# Fitting a nanobody to an acidic surface of FadD13

How does a binder grip exposed hydrophobic side chains when they lie among carboxylates and arginines that are costly to strip of water? That is the problem at this site on FadD13, a long-chain-fatty-acid–CoA ligase from Nocardiaceae. All structures and binding effects here are computed predictions, not measurements.

Target sequence: MIITGGENVYPAEVEEALFDHPAVAEVAVIGTPDEKWGEAICAVVVPRPGATVDLEELRSHAAERIGRYKLPRRLELLNCLPRNAAGKVLKTELRRRYNTLS

Starting nanobody: QVQLQESGGGLVQPGGSLRLSCAASGRTFGILRSSWFRQAPGKEREFVAVASRLSGRTFYADSVQGRFTVSRDDAKNTVYLQMNSLKPEDTAVYYCAIDRLDPDSDYIRYWGQGTQVTVSA

This is the structural model for those sequences.
Amino acid sequence: MIITGGENVYPAEVEEALFDHPAVAEVAVIGTPDEKWGEAICAVVVPRPGATVDLEELRSHAAERIGRYKLPRRLELLNCLPRNAAGKVLKTELRRRYNTLS
Amino acid sequence: QVQLQESGGGLVQPGGSLRLSCAASGRTFGILRSSWFRQAPGKEREFVAVASRLSGRTFYADSVQGRFTVSRDDAKNTVYLQMNSLKPEDTAVYYCAIDRLDPDSDYIRYWGQGTQVTVSA
């Protein structure tokens, strides 16, 4: 659960909305520290080969399904998501990598 | 459990067309997107096309853009790949895949067994 601007946001809801975007091969959603919001919603995305992915396009796409306060404020691009041997995304590693105030 | 069955492959001359079908059966609830991949002999499996369930948006690999069209029939739990203007380099085993999102943010992908497409004079 992410707390942003005093609102509770579940990463899975945001992930489902972003995963529906056809340029997104993989996505993980984490909270990152933010002076204004406490936590900012960060989308970590693996784009499909040849795809261009930007934050405003992802926000516009997800806004069809989820409220504005749940939309990501930060986007990070990777070639692959870190996973354990069982195939589960290692969000602790993503938070460590992207743990910066914005 | 979801089972996927591809059909519609075959031998076709360059410039020809084929329509592939992928029928899903079993627990098909919660499918988020349907996609096509292909694998030529000695090469890695590569992405071809995807159709998103909720938005209906599509995306294609550059090598097939403008020639291939993915579509869905949700009532039949079937996804299609219309392949036009086929070239010898399109020769491959074609696989359909579907993705579900688990509550723990894990993506579960199911694969079909593949259907051979051969494009030769």

Numbering is sequential along each chain rather than by an antibody scheme. Each round mutates the best nanobody so far, called the reference.

## CDR1 and CDR3 around target F19

Round 1. In CDR1, R33 lies against target F19 and hydrogen-bonds to the backbone of target F19, V24 and A25, close to the like charge of target R48. What does R33Y do to engagement?

Prediction: Probably much weaker engagement. No reliable pose emerges. Tyrosine removes the possible repulsion, but presumably cannot replace arginine's hydrogen bonds.

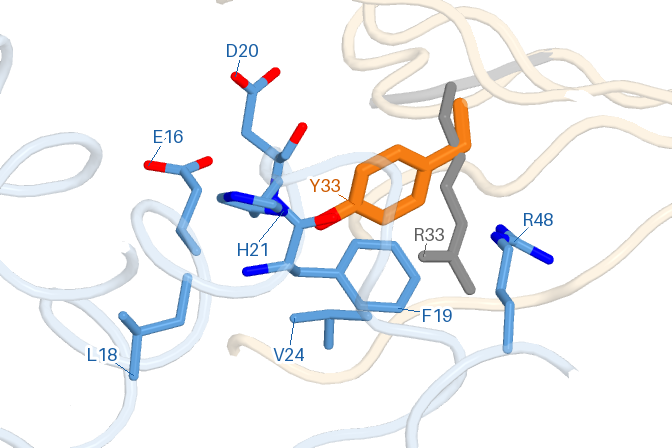
R33Y overlaid on the earlier pose near target F19, V24 and R48, with the old side chain gray, the new one orange and the target blue. Only one of the repeated predictions is pictured each time, with dashes for its possible hydrogen bonds; the discussion ignores those that don't recur across predictions.

Round 2. D99 in CDR3 also rests on target F19. What is the binding verdict on D99I?

Prediction: Unfavorable, with far weaker binding expected. The binder's placement becomes uncertain. Isoleucine seems a natural partner for an aromatic ring, so this contact does not explain the loss.

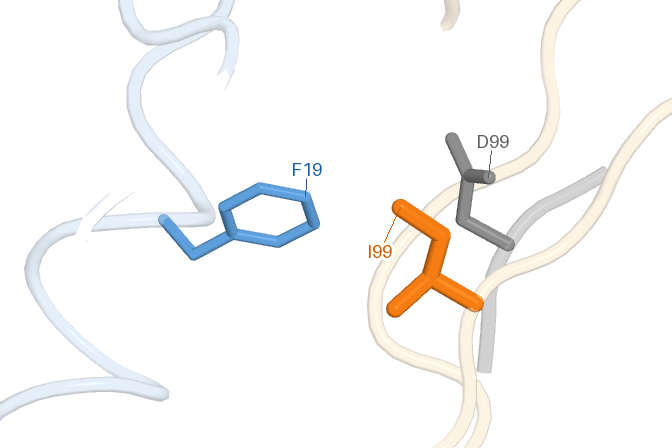
D99I beside target F19.

## The loops along target E15 to D20

Round 3. L32 in CDR1 touches target E16 and F19. L54 in CDR2 touches target D20 and R65, with a hydrogen bond from its backbone to that aspartate. Is L32P/L54G likely to strengthen binding?

Prediction: No, it probably weakens it greatly. The model finds no convincing complex. Both mutations remove packing surface and change backbone flexibility, so either could be responsible.

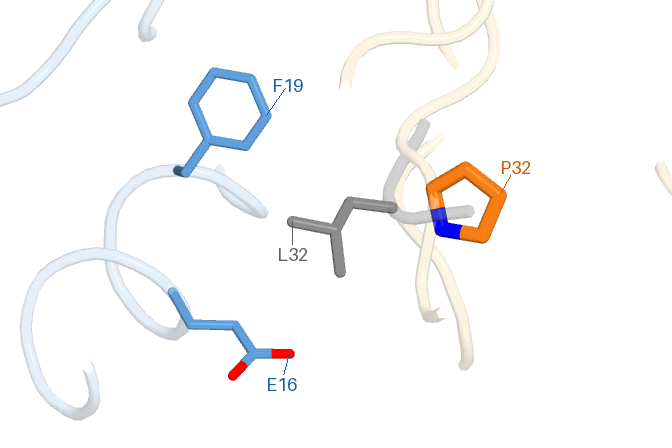
L32P beside target E16 and F19.

Round 4. S52 in CDR2 sits against target D20 and hydrogen-bonds to its backbone, while L101 in CDR3 lies on target E15 and E16. Is S52R/L101K bad news for binding?

Prediction: Yes, predicted binding suffers badly. No dependable pose remains. Arginine may be too large for the serine's space, but this round cannot separate the two mutations.

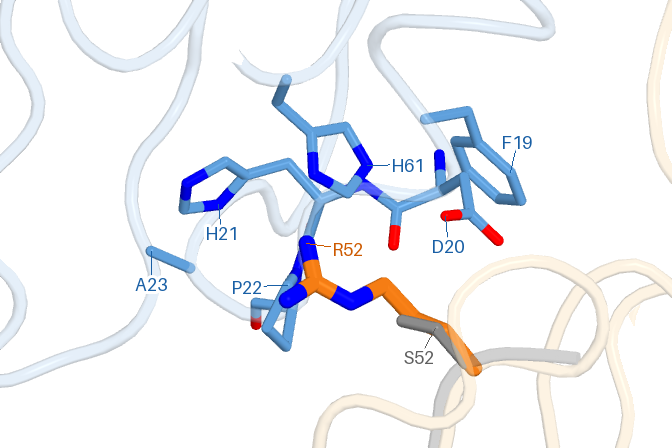
S52R overlaid on the earlier pose near target D20, H21 and P22.

Round 5. Would S52V, changing only that serine against target D20, bind more weakly than the reference, or more strongly?

Prediction: Much more weakly, most likely. The docking is again unsettled. Both replacements of S52 add bulk and remove its hydroxyl, suggesting a need for a small hydrogen-bonding residue.

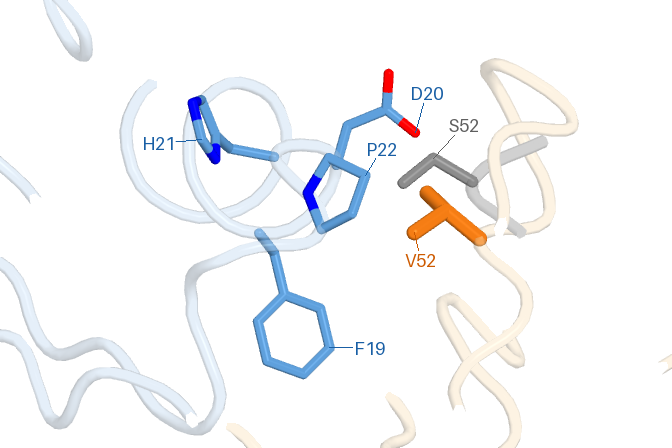
S52V near target F19 through P22.

Round 6. L54Y replaces the leucine that meets target D20 and R65. Would this variant be preferred over the reference?

Prediction: No, the reference is expected to bind far better. The variant cannot be placed with confidence. Tyrosine could make the same backbone hydrogen bond, so its large ring is the likelier difficulty.

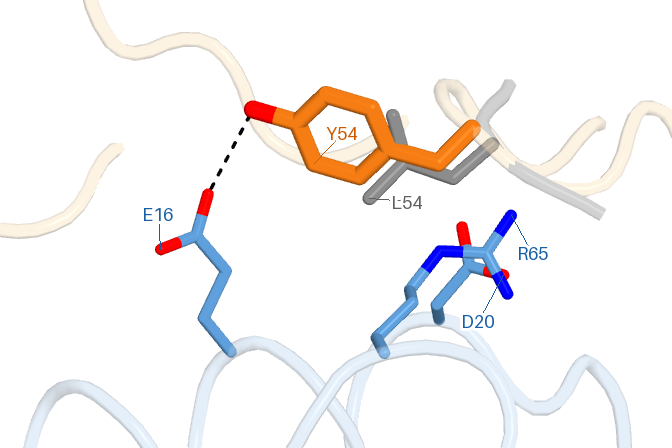
L54Y near target E16, D20 and R65.

Round 7. D99R reverses the charge of the CDR3 aspartate against target F19. What follows for engagement?

Prediction: Probably a steep drop. There is no trustworthy pose. Binder R33 and R109 already lie near target R48, and another arginine may concentrate too much positive charge.

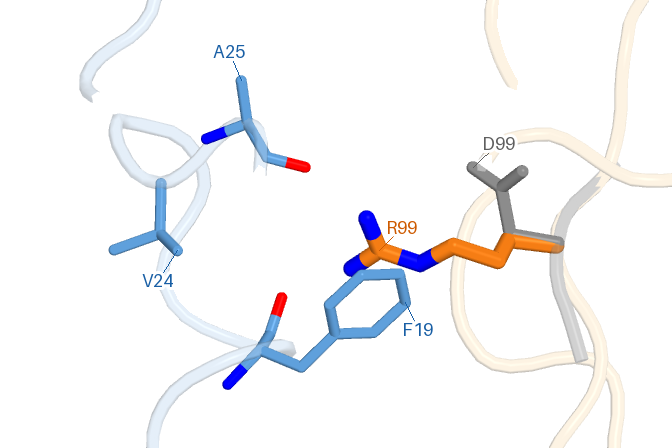
D99R overlaid on the earlier pose near target F19, V24 and A25.

## Polar side chains across the CDRs

Round 8. S55 in CDR2 hydrogen-bonds to target D20 through both backbone and side chain. What is the verdict on S55G?

Prediction: Unfavorable, with weaker modelled binding. G55 loses those bonds and only grazes target E64. Binder S52 loses its bond to target D20, and binder L101 leaves target E16. New hydrogen bonds, from binder R33 to the backbone of target H21 and from the backbone of binder R53 to target D20, apparently fail to compensate.

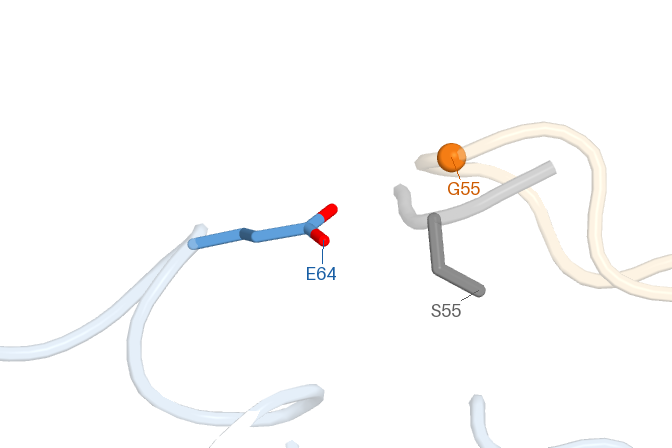
S55G near target E64, with the old binder laid onto the new pose.

Round 9. While binder S55 holds target D20, S105 in CDR3 hydrogen-bonds to target E15. Is S55N/S105F likely to tighten binding?

Prediction: No, it probably loosens it considerably. The complex is too uncertain to read. Larger side chains could disrupt either polar contact, and neither mutation can be singled out.

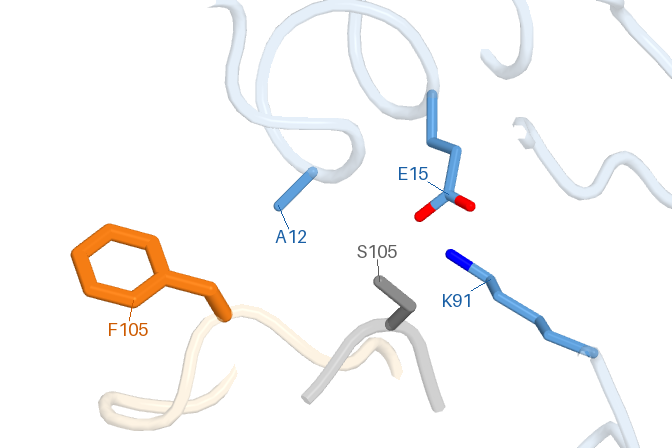
S105F overlaid on the earlier pose near target A12, E15 and K91.

Round 10. R57 in CDR2 lies along target H21 and P22, forms a salt bridge with target E57 and hydrogen-bonds to target H61. Binder L54 meets target D20 and R65. Does L54F/R57Y hurt binding?

Prediction: Yes, computed binding falls sharply. No clear binding mode appears. Losing the salt bridge is a plausible cause, as is placing another ring at position 54.

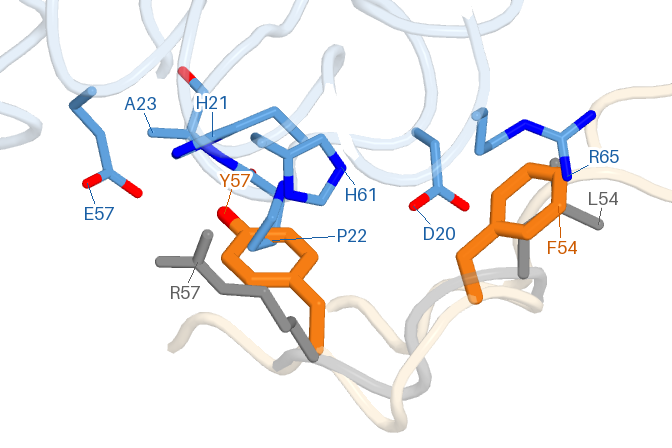
L54F/R57Y overlaid on the earlier pose near target D20, E57, H61 and R65.

Round 11. S105D alters only the serine bonded to target E15. Would it bind more weakly or more strongly than the reference?

Prediction: Far more weakly, most likely. Its pose is unresolved. A carboxylate this close to the target's glutamate would presumably be repelled.

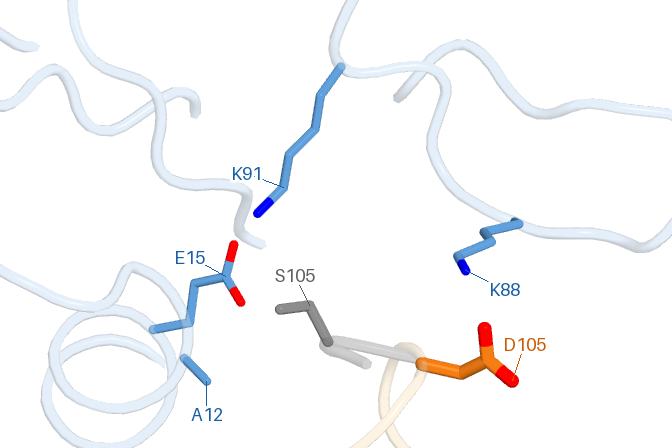
S105D near target A12, E15, K88 and K91.

Round 12. R33V shortens the side chain that reaches the backbone of target F19, V24 and A25. Would it be preferred for engaging the target?

Prediction: No, the reference should bind much better. The model cannot settle on a pose. With tyrosine and valine both failing, arginine's reach and hydrogen-bond donors appear important. The starting nanobody remains the reference.

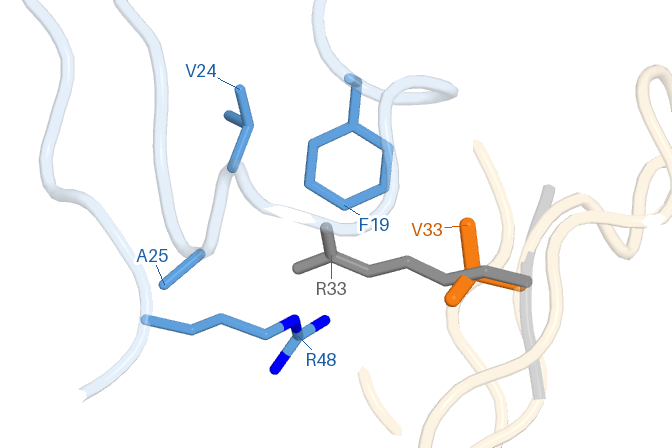
R33V overlaid on the earlier pose near target F19, V24, A25 and R48.

## CDR3 facing target E15, E16 and F19

Round 13. Y107 in CDR3 leans on target F19. How does Y107F affect engagement?

Prediction: Probably stronger engagement, and Y107F is carried forward. F107 keeps target F19 and adds packing against target E15 and V27, while the backbone of binder L54 gains a hydrogen bond to target R65. Without a hydroxyl to accommodate, the ring may settle more closely.

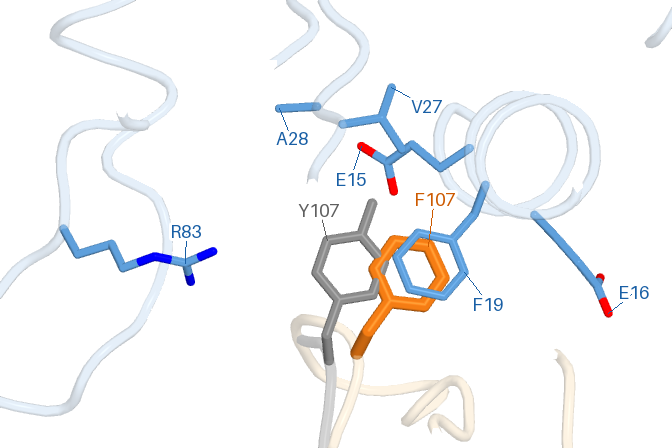
Y107F among target E15, F19 and V27.

Round 14. D99Y puts a ring where the binder's aspartate meets target F19. What is the binding verdict?

Prediction: Unfavorable, with much weaker binding expected than for the new reference. Y99 still touches target F19, and binder R109 is no longer near target R48, so the contacts offer no explanation. Like isoleucine and arginine, however, tyrosine removes a negative charge that may matter.

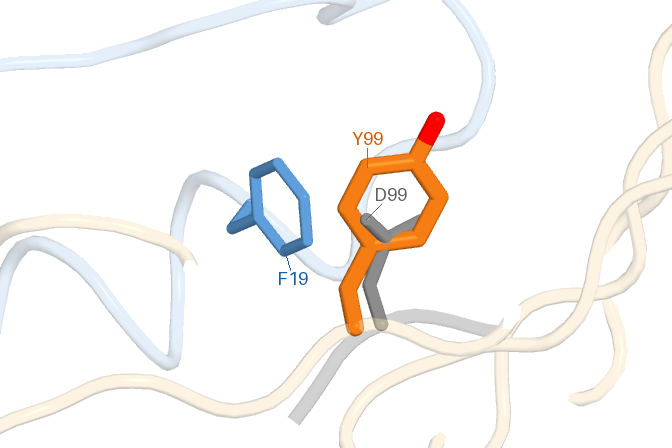
D99Y beside target F19.

Round 15. In the reference, L101 now rests on target E16. Is L101D likely to strengthen binding?

Prediction: No, it probably weakens it severely. No credible pose is found. Aspartate would face target E15 and E16, making repulsion the likely reason.

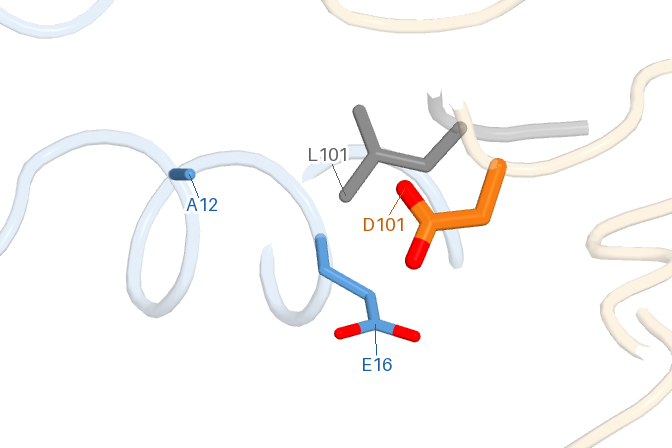
L101D overlaid on the earlier pose near target A12 and E16.

Round 16. L101K puts a positive charge in place of the same leucine by target E16. Is that bad news for binding?

Prediction: No, good news: predicted binding rises, and L101K joins the reference. K101 forms a salt bridge with target E15, consistent with a preference for opposite charge. This points to S52R as the trouble in round 4, although that design also lacks Y107F.

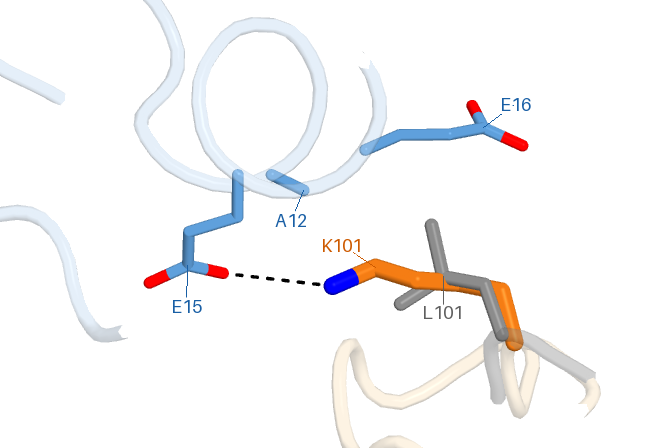
L101K near target A12, E15 and E16.

Round 17. Binder D99 still touches target F19, while binder S105 now only brushes target A12 and E15. Would D99E/S105V bind more weakly than the reference, or more strongly?

Prediction: More strongly, most likely, and both mutations are kept. E99 retains the charge and the contact with target F19, and V105 skims target A86, G87 and K88. Binder D106 gains a hydrogen bond to the backbone of target V89, though it also nears the like charge of target E15. The loop may sit better overall, but neither mutation can take the credit alone.

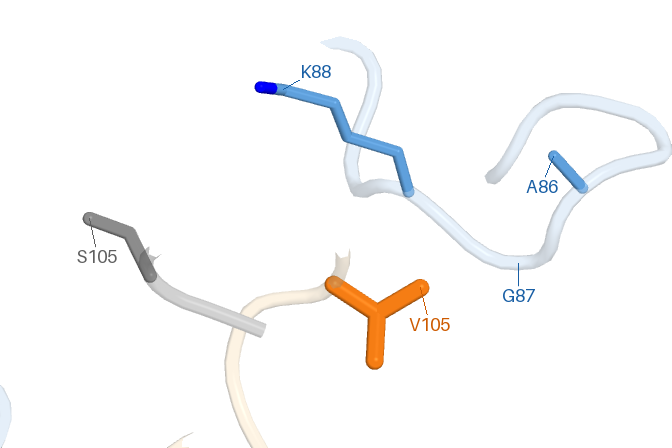
S105V near target A86, G87 and K88, with the old binder laid onto the new pose.

## CDR2 and CDR3 across target F19 and D20

Round 18. Binder S55 hydrogen-bonds to target D20, and binder F107 lies against target E15 and F19. Would S55G/F107Y be preferred over the reference?

Prediction: No, the reference is predicted to bind far better. The pose shifts: the G55 backbone bonds to target E64, and Y107 meets target F19 and E26. Binder L32 leaves target E16 and F19, while binder R33 trades its bond to the backbone of target A25 for one to target H21. Binder R33 and R53 also gain contacts with target D20. Glycine and tyrosine are each disfavored separately in rounds 8 and 13, so both probably contribute.

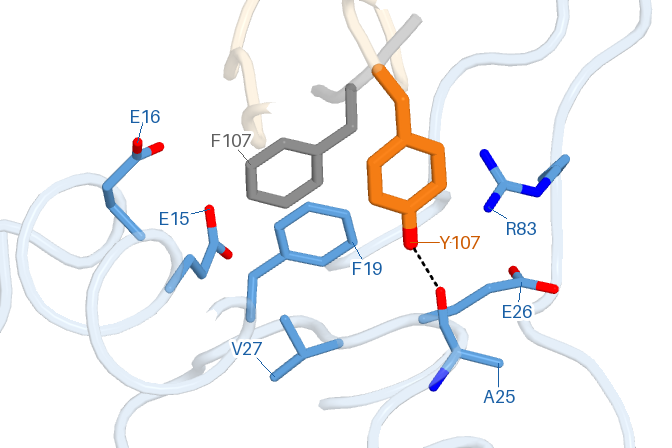
F107Y near target E15, F19 and E26.

## The whole interface

The best design comes from round 17 and carries D99E/L101K/S105V/Y107F. Its interface is modelled with confidence, and it is predicted to bind far better than the starting nanobody.

Final sequence: QVQLQESGGGLVQPGGSLRLSCAASGRTFGILRSSWFRQAPGKEREFVAVASRLSGRTFYADSVQGRFTVSRDDAKNTVYLQMNSLKPEDTAVYYCAIERKDPDVDFIRYWGQGTQVTVSA

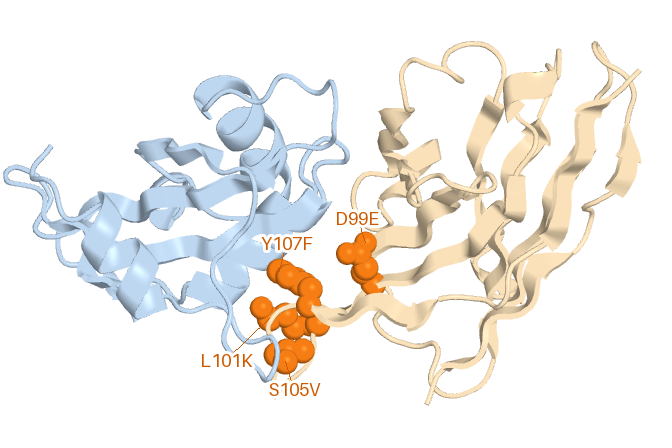
The final complex, with the target pale blue, the binder pale orange and the side chains of D99E/L101K/S105V/Y107F as orange spheres.

What does this target want from a binder? The predictions favor surrounding target F19 with binder L32, R33 and F107, with arginine bonding to the target backbone and phenylalanine preferred to tyrosine. In CDR2, they favor the small hydroxyl side chains of S52 and S55 at target D20, with leucine at 54. Binder R57 keeps its salt bridge to target E57, though it is never varied alone. Binder F47, V50 and F59 cover the region of target P22 and R48 and remain untested.

In CDR3, the predictions favor lysine at 101 opposite target E15 and an acidic residue at 99, with glutamate there accompanied by valine at 105. They argue against aspartate at binder positions 101 or 105, extra bulk at 52, aromatic rings at 54, glycine at 55, and trading the charge at 33 or 99 for a hydrophobic side chain merely because target F19 is close.